Researcher: Our site on ribosomal protein uL6 from Brucella abortus puts greasy methionines, an exposed strand edge and charged helical surfaces side by side. A minibinder has to cover the hydrophobic parts while finding partners for the polar groups it shields from water.

The target sequence is: MSRIGKKPVPVPAGVTGSVEGQTVKAKGAKGELSFVVHDEVLVKMEDGAVRVDPRDQSKEARSKWGMSRTMISNIFVGVKDGFEKKLEISGVGYRAAMQGKNLQLSLGFSHEVVYDVPAGITVAVPKPTEIVVTGIDKQQVGQVAAEIREYRGPEPYKGKGVKYAGEKIVRKEGKKK

The starting binder, 67 residues long, is: ETELERIAREMRAMYRRLRALGLSGAALDQNMRFKQFELILEYADSDDEEYEMYRFFKEVMAELRRQ

A model of the two together, with the target as the first chain:
């Protein structure tokens, strides 16, 4: 039995958590999320924490059991603190700016790129070379950050482009001659 | 069955299940994203594979919404 699946997921301070049927709901300072737990996993509220157990000894039930604990923890963290992904821009003339709630990028293309920010995500540009993606849905934050980076990922010689903050760029030797 | 075919099959099954439970709009989208995260954890071995899976998820979701 997995040690991760044994422990209940505590509801953090400042978060209201509930279980109704197979649905875990979380409400916190940053918003609300709900997660429909897989039918092969039993879920209940127990002493201020969410307990999950496999419904039976099947491979499916045990597989979903460990994953469900992670998902429940993520919705609790998300509604309490939120998730954040930072991006950095390198390159002469490359810059970001906000266009209303959407992101405008100057990345050396023949025209400006406008990224439509989806509901539930906030994008900020503290400096023209910095982009901060925030939201309560961890997967959505990661996906949005990846989509922004993909417009012009860092090139291997000078590292020009959009990269994740702290991303290690695998650089080729600079001189070709 | 390829890995991508298996991923698509799992997404279709979850989409149908969530619709049968009466979910739509934002609640449906949230729970489909949770399923996508499960698939990332199960199948992606690198950041490059994870990005390819994000793109594939968008294609499958577009197909599901047209049906």
């Amino acid at each position: 039995m997995s040690r991760i699946g044994k422990k209940p997921v505590p509801v953090p301070a400042g978060v209201t958590g509930s279980v109704e049927g197979q649905t875990v709901k979380a409400k916190g300072a940053k918003g609300e999320l709900s997660f429909v737990v897989h039918d092969e996993v039993l879920v209940k509220m127990e002493d201020g924490a969410v307990r999950v157990d496999p419904r039976d000894q099947s491979k499916e039930a045990r597989s979903k059991w460990g994953m469900s604990r992670t998902m429940i923890s993520n919705i609790f963290v998300g509604v309490k603190d939120g998730f954040e992904k930072k991006l950095e821009i390198s390159g002469v003339g490359y810059r970001a700016a906000m266009q209303g709630k959407n992101l405008q990028l100057s990345l050396g293309f023949s025209h400006e790129v406008v990224y439509d920010v989806p509901a539930g995500i906030t994008v900020a540009v503290p400096k023209p070379t910095e982009i901060v993606v925030t939201g309560i849905d961890k997967q959505q934050v990661g996906q949005v950050a990846a989509e922004i980076r993909e417009y012009r990922g860092p090139e291997p010689y000078k590292g020009k482009g959009v990269k994740y903050a702290g991303e290690k760029i695998v650089r080729k030797e600079g001189k070709k001659k | 069955e390829t890995e991508l075919e298996r991923i698509a099959r799992e997404m279709r099954a979850m989409y149908r299940r969530l619709r049968a439970l009466g979910l739509s709009g934002a609640a449906l989208d949230q729970n489909m994203r949770f399923k996508q995260f499960e698939l990332i954890l199960e199948y992606a071995d690198s950041d490059d594979e994870e990005y390819e899976m994000y793109r594939f998820f968008k294609e499958v979701m577009a197909e599901l919404r047209r049906q």

Modeller: Every structure and binding effect here is computed, and none is measured. The binder's second helix lies over the target's strand and methionines, while its third meets the target helix running from Lys138 to Glu150. Mutations are always in the binder, and each variant is compared with the baseline, the best design so far.

Researcher: Take Asn31→Met + Phe37→Thr. Asn31 hydrogen-bonds to the backbone of target Val36, and Phe37 rests on target Met71 and Gln139. Does predicted affinity rise or fall?

Modeller: It falls sharply, and no reliable bound arrangement emerges. Methionine cannot replace the amide's hydrogen bond, and threonine offers less hydrophobic surface, so either could be responsible.

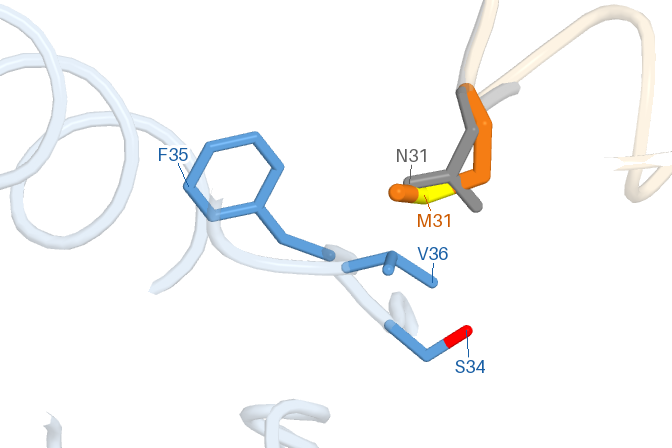
Asn31→Met overlaid on the earlier pose near target Ser34, Phe35 and Val36, with the old side chain gray, the new orange and target residues blue. Here and below, any dashes link polar atoms that lie close in one sampled model; the text follows the consensus of the predictions, so the two can differ.

Researcher: Glu38 lies against target Met67 and Met71, and Tyr51 against target Ala146 and Glu150. Glu38→Gln + Tyr51→Arg would impair recognition. True?

Modeller: Not true; predicted recognition stays about level, and the baseline stands. Gln38 touches target Lys64 and Met67, while Arg51 forms a salt bridge with target Glu150. Binder Tyr54 loses some packing, so gains and losses may cancel.

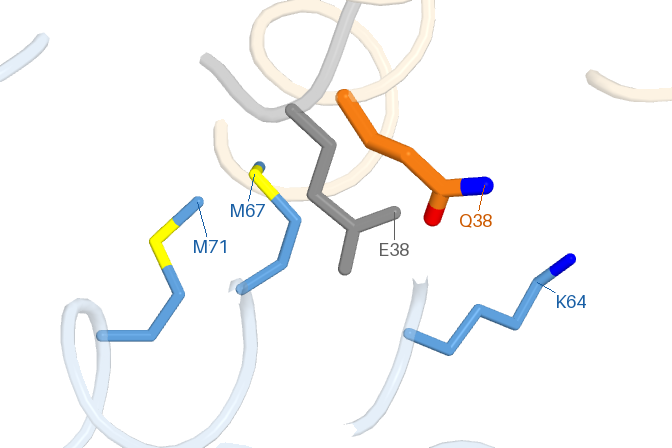
Glu38→Gln with target Lys64, Met67 and Met71.

Researcher: Phe37 still sits on target Met71 and Gln139, and Lys58 pairs with target Glu147. Tighter or looser after Phe37→Leu + Lys58→Gln?

Modeller: Tighter, by prediction, and this becomes the baseline. Leu37 keeps both contacts and adds target Lys138, while Gln58 hydrogen-bonds to target Glu147. Binder Arg55 also gains a salt bridge to target Glu150. Leucine may fit more comfortably than a flat ring, though the two mutations share the credit.

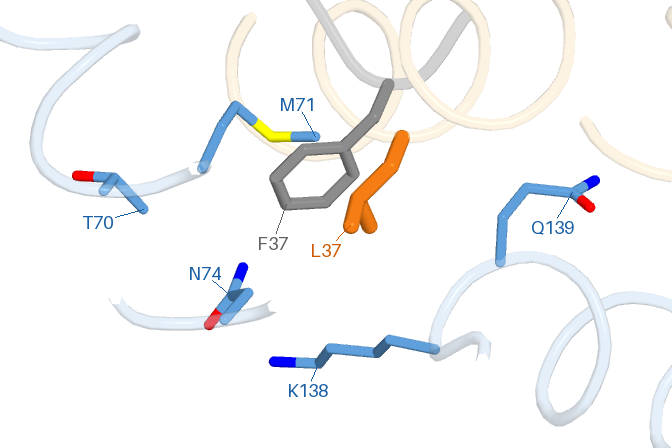
Phe37→Leu among target Thr70, Met71, Asn74, Lys138 and Gln139.

Researcher: Glu38 now hydrogen-bonds to target His38 as well as touching both methionines, and Asp47 contacts target Tyr164 and Glu167. Is Glu38→Pro + Asp47→Glu favourable?

Modeller: No, it is predicted to be very unfavourable, with no convincing complex. Proline lacks a backbone NH and tends to kink helices, making it the natural suspect, but the longer acid at 47 may contribute.

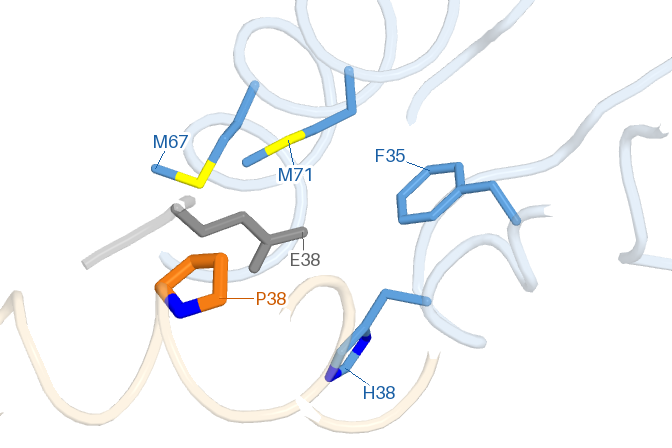
Glu38→Pro beside target Phe35, His38, Met67 and Met71.

Researcher: Glu49 has no lasting target contact, while Tyr54 covers target Gln139, Gly142, Gln143 and Ala146. Does Glu49→Ala + Tyr54→His gain or lose affinity?

Modeller: It gains a great deal in the model, and both mutations carry forward. His54 still covers target Gly142, Gln143 and Ala146, and adds hydrogen bonds to both glutamines. A compact ring with polar nitrogens plausibly suits this shallow, amide-lined patch. Ala49 makes no steady contact, but could help by stabilising its helix.

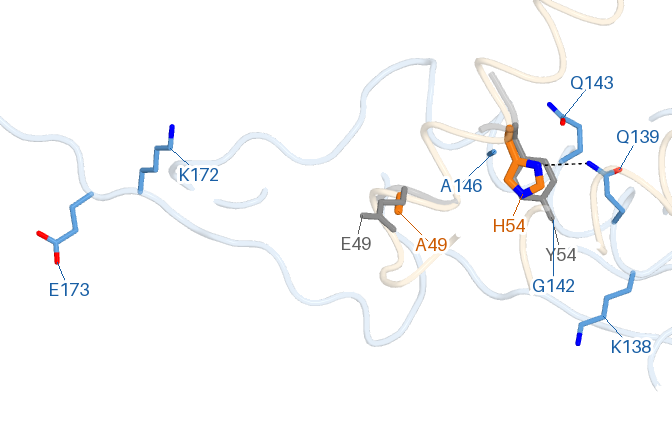
Tyr54→His and Glu49→Ala with target Lys138, Gln139, Gly142, Gln143, Ala146, Lys172 and Glu173.

Researcher: Arg17 binds the backbone of target Val37 and pairs with target Asp39. Tyr51 lies across target Ala146, Arg149 and Glu150. Would Arg17→Ser + Tyr51→Asn impair recognition?

Modeller: Yes, modelled recognition suffers. Ser17 holds no steady contact, and Asn51 trades the helix contacts for a hydrogen bond to target Tyr164. Binder Gln30 and Asn31 also lose hydrogen bonds to the target's strand. Shortening both side chains may loosen the whole arrangement.

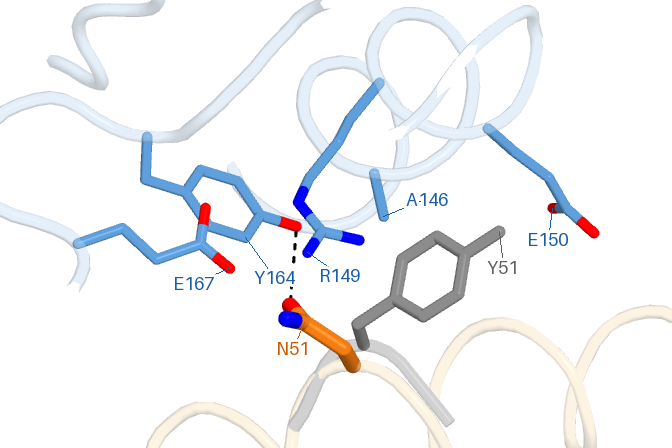
Tyr51→Asn with target Ala146, Arg149, Glu150, Tyr164 and Glu167.

Researcher: With Arg17 holding target Val37 and Asp39, and Glu38 on target Met67 and Met71, is binding tighter or looser after Arg17→Ala + Glu38→Gln?

Modeller: Much looser, the prediction says, with no dependable placement. Alanine cannot make arginine's polar contacts. Gln38 was tolerated earlier, but with a different partner mutation and baseline, so I cannot clear it here.

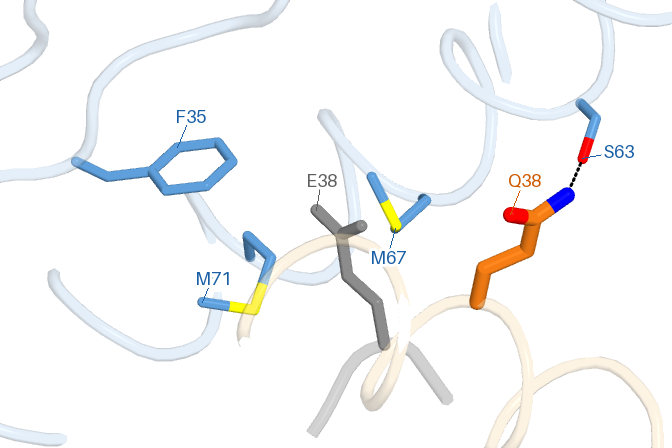
Glu38→Gln near target Phe35, Ser63, Met67 and Met71.

Researcher: Glu10 has no regular partner on the target, and Arg55 forms a salt bridge with target Glu150. Is Glu10→Met + Arg55→Ala a favourable change?

Modeller: No, the computed effect is strongly unfavourable. The binder shifts, bringing Ala55 against target Arg149 and Tyr164, while Met10 remains without steady contact. Some new contacts form, but binder Arg17 loses its salt bridge and binder Gln30 its hold on the strand. The Arg55 charge pair may help keep the binder aligned, although Met10 could act indirectly.

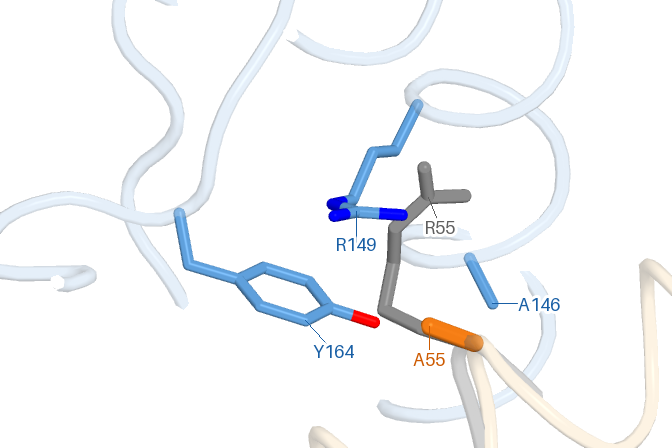
Arg55→Ala near target Ala146, Arg149 and Tyr164, with the old binder overlaid on the new pose.

Researcher: Arg33 pairs with target Asp137 and lies along target Gln139 and Gln140. Phe34 nestles among target Leu33, Phe35, Met71 and Ile75. Is affinity gained or lost with Arg33→Lys + Phe34→Tyr?

Modeller: Much of the predicted affinity is lost, and the binding mode becomes uncertain. Both changes look conservative, but lysine lacks arginine's broad hydrogen-bonding head, and tyrosine would push a hydroxyl into a greasy pocket.

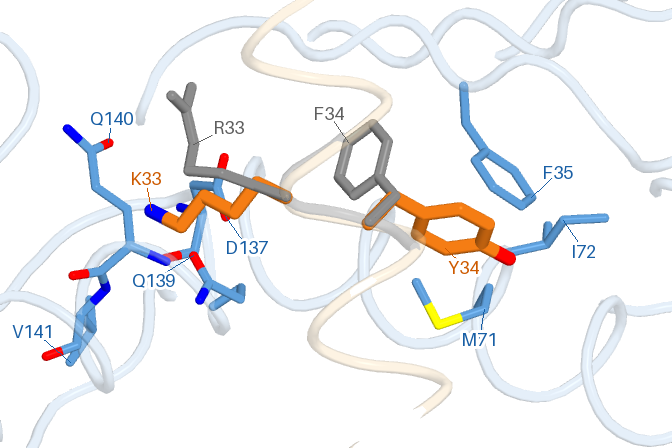
Phe34→Tyr and Arg33→Lys overlaid on the earlier pose, with target Phe35, Met71, Ile72, Asp137, Gln139, Gln140 and Val141.

Researcher: Leu37 touches target Met71 and Lys138, and Glu38 both methionines. Leu37→Val + Glu38→Asp would impair recognition. True?

Modeller: True, and severely so in the model, which finds no trustworthy pose. Each side chain loses a carbon, probably uncovering the methionines, and both replacements are poorer helix formers.

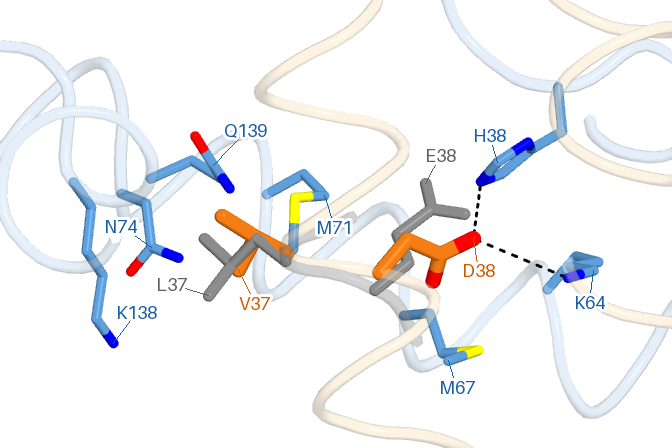
Glu38→Asp and Leu37→Val with target His38, Lys64, Met67, Met71, Asn74, Lys138 and Gln139.

Researcher: What about Glu38→Asp + Asp47→Glu, where Glu38 covers the methionines and Asp47 meets target Tyr164 and Glu167? Tighter or looser?

Modeller: Far looser, as computed. Asp38 touches only target Met67, binder Phe34 loses target Met71, and binder Leu41 loses target Met67. Glu47 also puts its negative charge near target Glu167. Thinner packing and repulsion may both count.

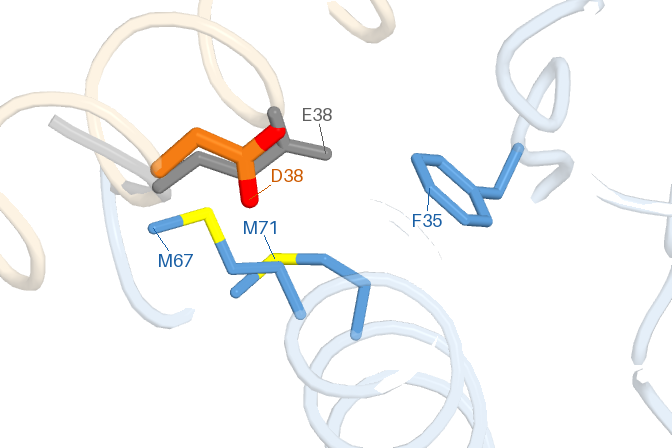
Glu38→Asp with target Phe35, Met67 and Met71.

Researcher: Arg33→His + Glu38→Tyr replaces the salt bridge partner of target Asp137 and the glutamate over the methionines. Is that favourable?

Modeller: No, predicted binding is much weaker, and the binder has no well-defined seat. Histidine is shorter and mostly uncharged, so it probably cannot sustain the salt bridge, while tyrosine may crowd the methionines.

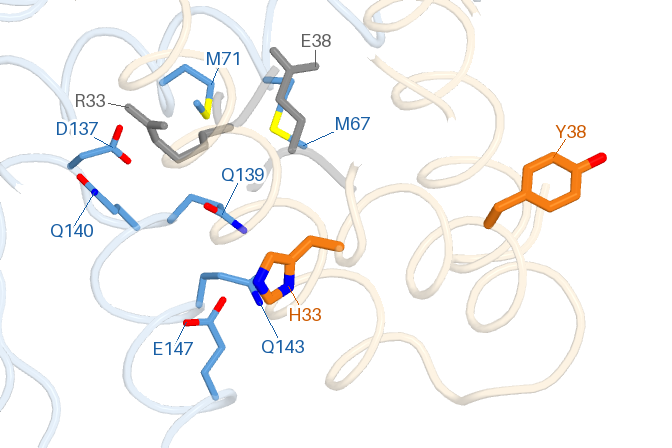
Glu38→Tyr and Arg33→His overlaid on the earlier pose, with target Met67, Met71, Asp137, Gln139, Gln140, Gln143 and Glu147.

Researcher: Arg17 engages target Val37 and Asp39, and Gln58 now leans on target Gln143. Does Arg17→Tyr + Gln58→Ser gain or lose affinity?

Modeller: Neither; predicted affinity is roughly conserved, and the baseline stays. Tyr17 rests against target Asp39, and Ser58 hydrogen-bonds to target Gln143. The salt bridge at 17 thus looks dispensable, perhaps provided a large side chain still reaches the loop.

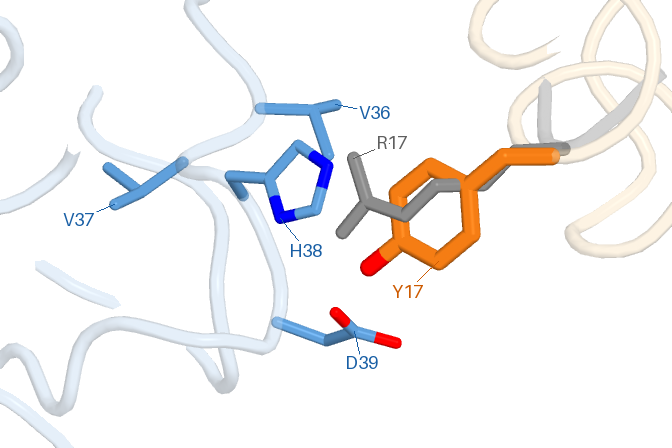
Arg17→Tyr beside target Val36, Val37, His38 and Asp39.

Researcher: Glu10→Met + Phe34→Leu changes a residue without steady contact and the ring among target Leu33, Phe35, Met71 and Ile75. Recognition would suffer. True?

Modeller: True; the prediction is far poorer and gives no credible complex. Leucine may fill the pocket badly, but Met10 appears in both this and an earlier large loss, so the blame remains open.

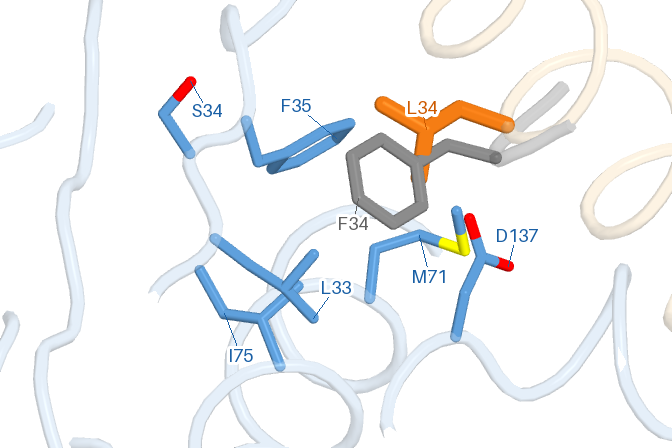
Phe34→Leu with target Leu33, Ser34, Phe35, Met71, Ile75 and Asp137.

Researcher: Phe34 occupies that pocket, and Leu37 meets target Met71 and Lys138. Tighter or looser with Phe34→Asn + Leu37→Gly?

Modeller: Looser in the model, though the binder stays docked. Asn34 touches target Phe35 and Met71 and hydrogen-bonds to the backbone of target Ser34, while Gly37 only grazes the surface. New polar bonds may partly offset the lost packing, but the contacts don't fully explain why this fares better than milder substitutions at these positions.

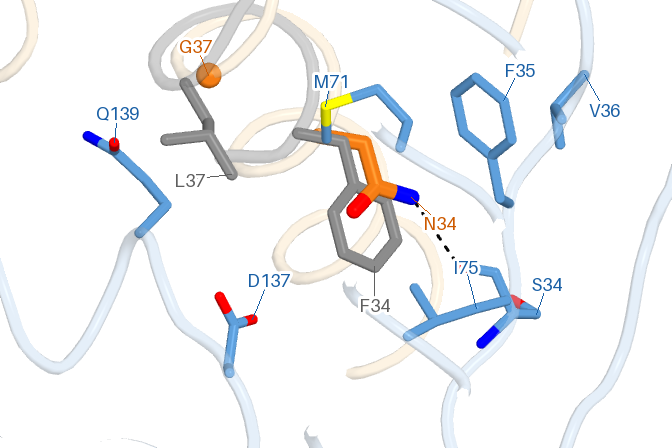
Phe34→Asn and Leu37→Gly with target Ser34, Phe35, Val36, Met71, Ile75, Asp137 and Gln139.

Researcher: Met14 just brushes target His38, and Gln58 leans on target Gln143. Is Met14→Glu + Gln58→Arg favourable?

Modeller: Yes, it is predicted to be favourable and becomes the baseline. Arg58 forms salt bridges with target Glu147 and Glu150, while Glu14 remains marginal. Binder Arg17 gives up target Asp39 and bonds to the backbone of target Val36. Arginine's reach across two acids is the likeliest gain, though it is not tested alone.

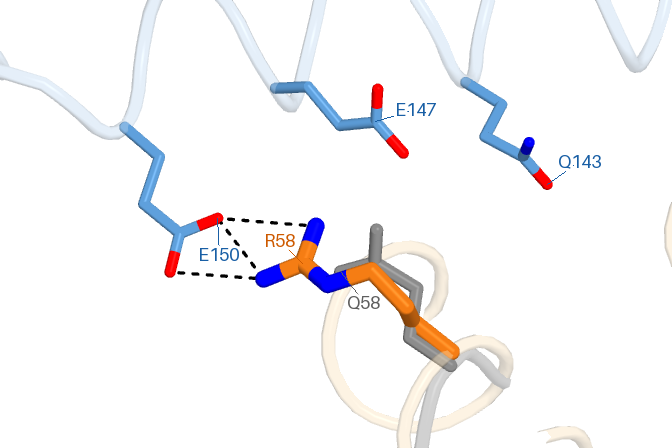
Gln58→Arg with target Gln143, Glu147 and Glu150.

Researcher: Asn31 hydrogen-bonds to the backbone of target Ser34 and Val36, and Tyr51 spans target Ala146, Arg149, Glu150 and Tyr164. Does Asn31→Phe + Tyr51→Ser gain or lose affinity?

Modeller: It loses heavily by prediction, leaving no clear docking position. Phenylalanine cannot satisfy the strand's backbone groups, and serine is probably too small to cover tyrosine's patch.

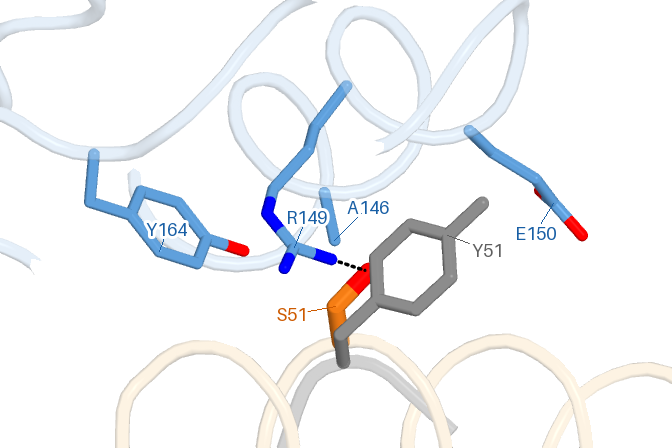
Tyr51→Ser with target Ala146, Arg149, Glu150 and Tyr164.

Researcher: Which design is best overall?

Modeller: The one carrying Met14→Glu + Phe37→Leu + Glu49→Ala + Tyr54→His + Lys58→Arg relative to the start. It is predicted to bind far better, with a confidently modelled interface.

Its sequence is: ETELERIAREMRAEYRRLRALGLSGAALDQNMRFKQLELILEYADSDDAEYEMHRFFREVMAELRRQ

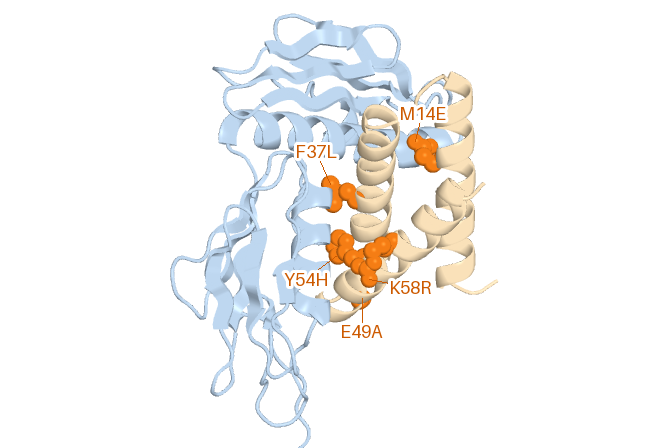
The final complex, with the target pale blue, the binder pale orange and side chains that differ from the start as orange spheres.

Researcher: What does this target want from a binder?

Modeller: Since the mutations come in pairs, each preference is an inference. On the binder's second helix, the predictions favour amides at 30 and 31 for the target's strand edge, and Arg33 against target Asp137. They favour Phe34 in the hydrophobic pocket, with Leu37, Glu38 and Leu41 covering the target's methionines.

On the third helix, they favour a long or aromatic residue at 51, His54 beside the target's glutamines, and arginines at 55 and 58 facing target Glu147 and Glu150. On the first, position 17 appears to need size more than charge.

The predictions argue against hydrophobic replacements at 31, small residues at 17, 37, 51 or 55, proline or aspartate at 38, and a longer acid at 47 near target Glu167. Even conservative swaps at 33 and 34 appear only in variants with much weaker predicted binding.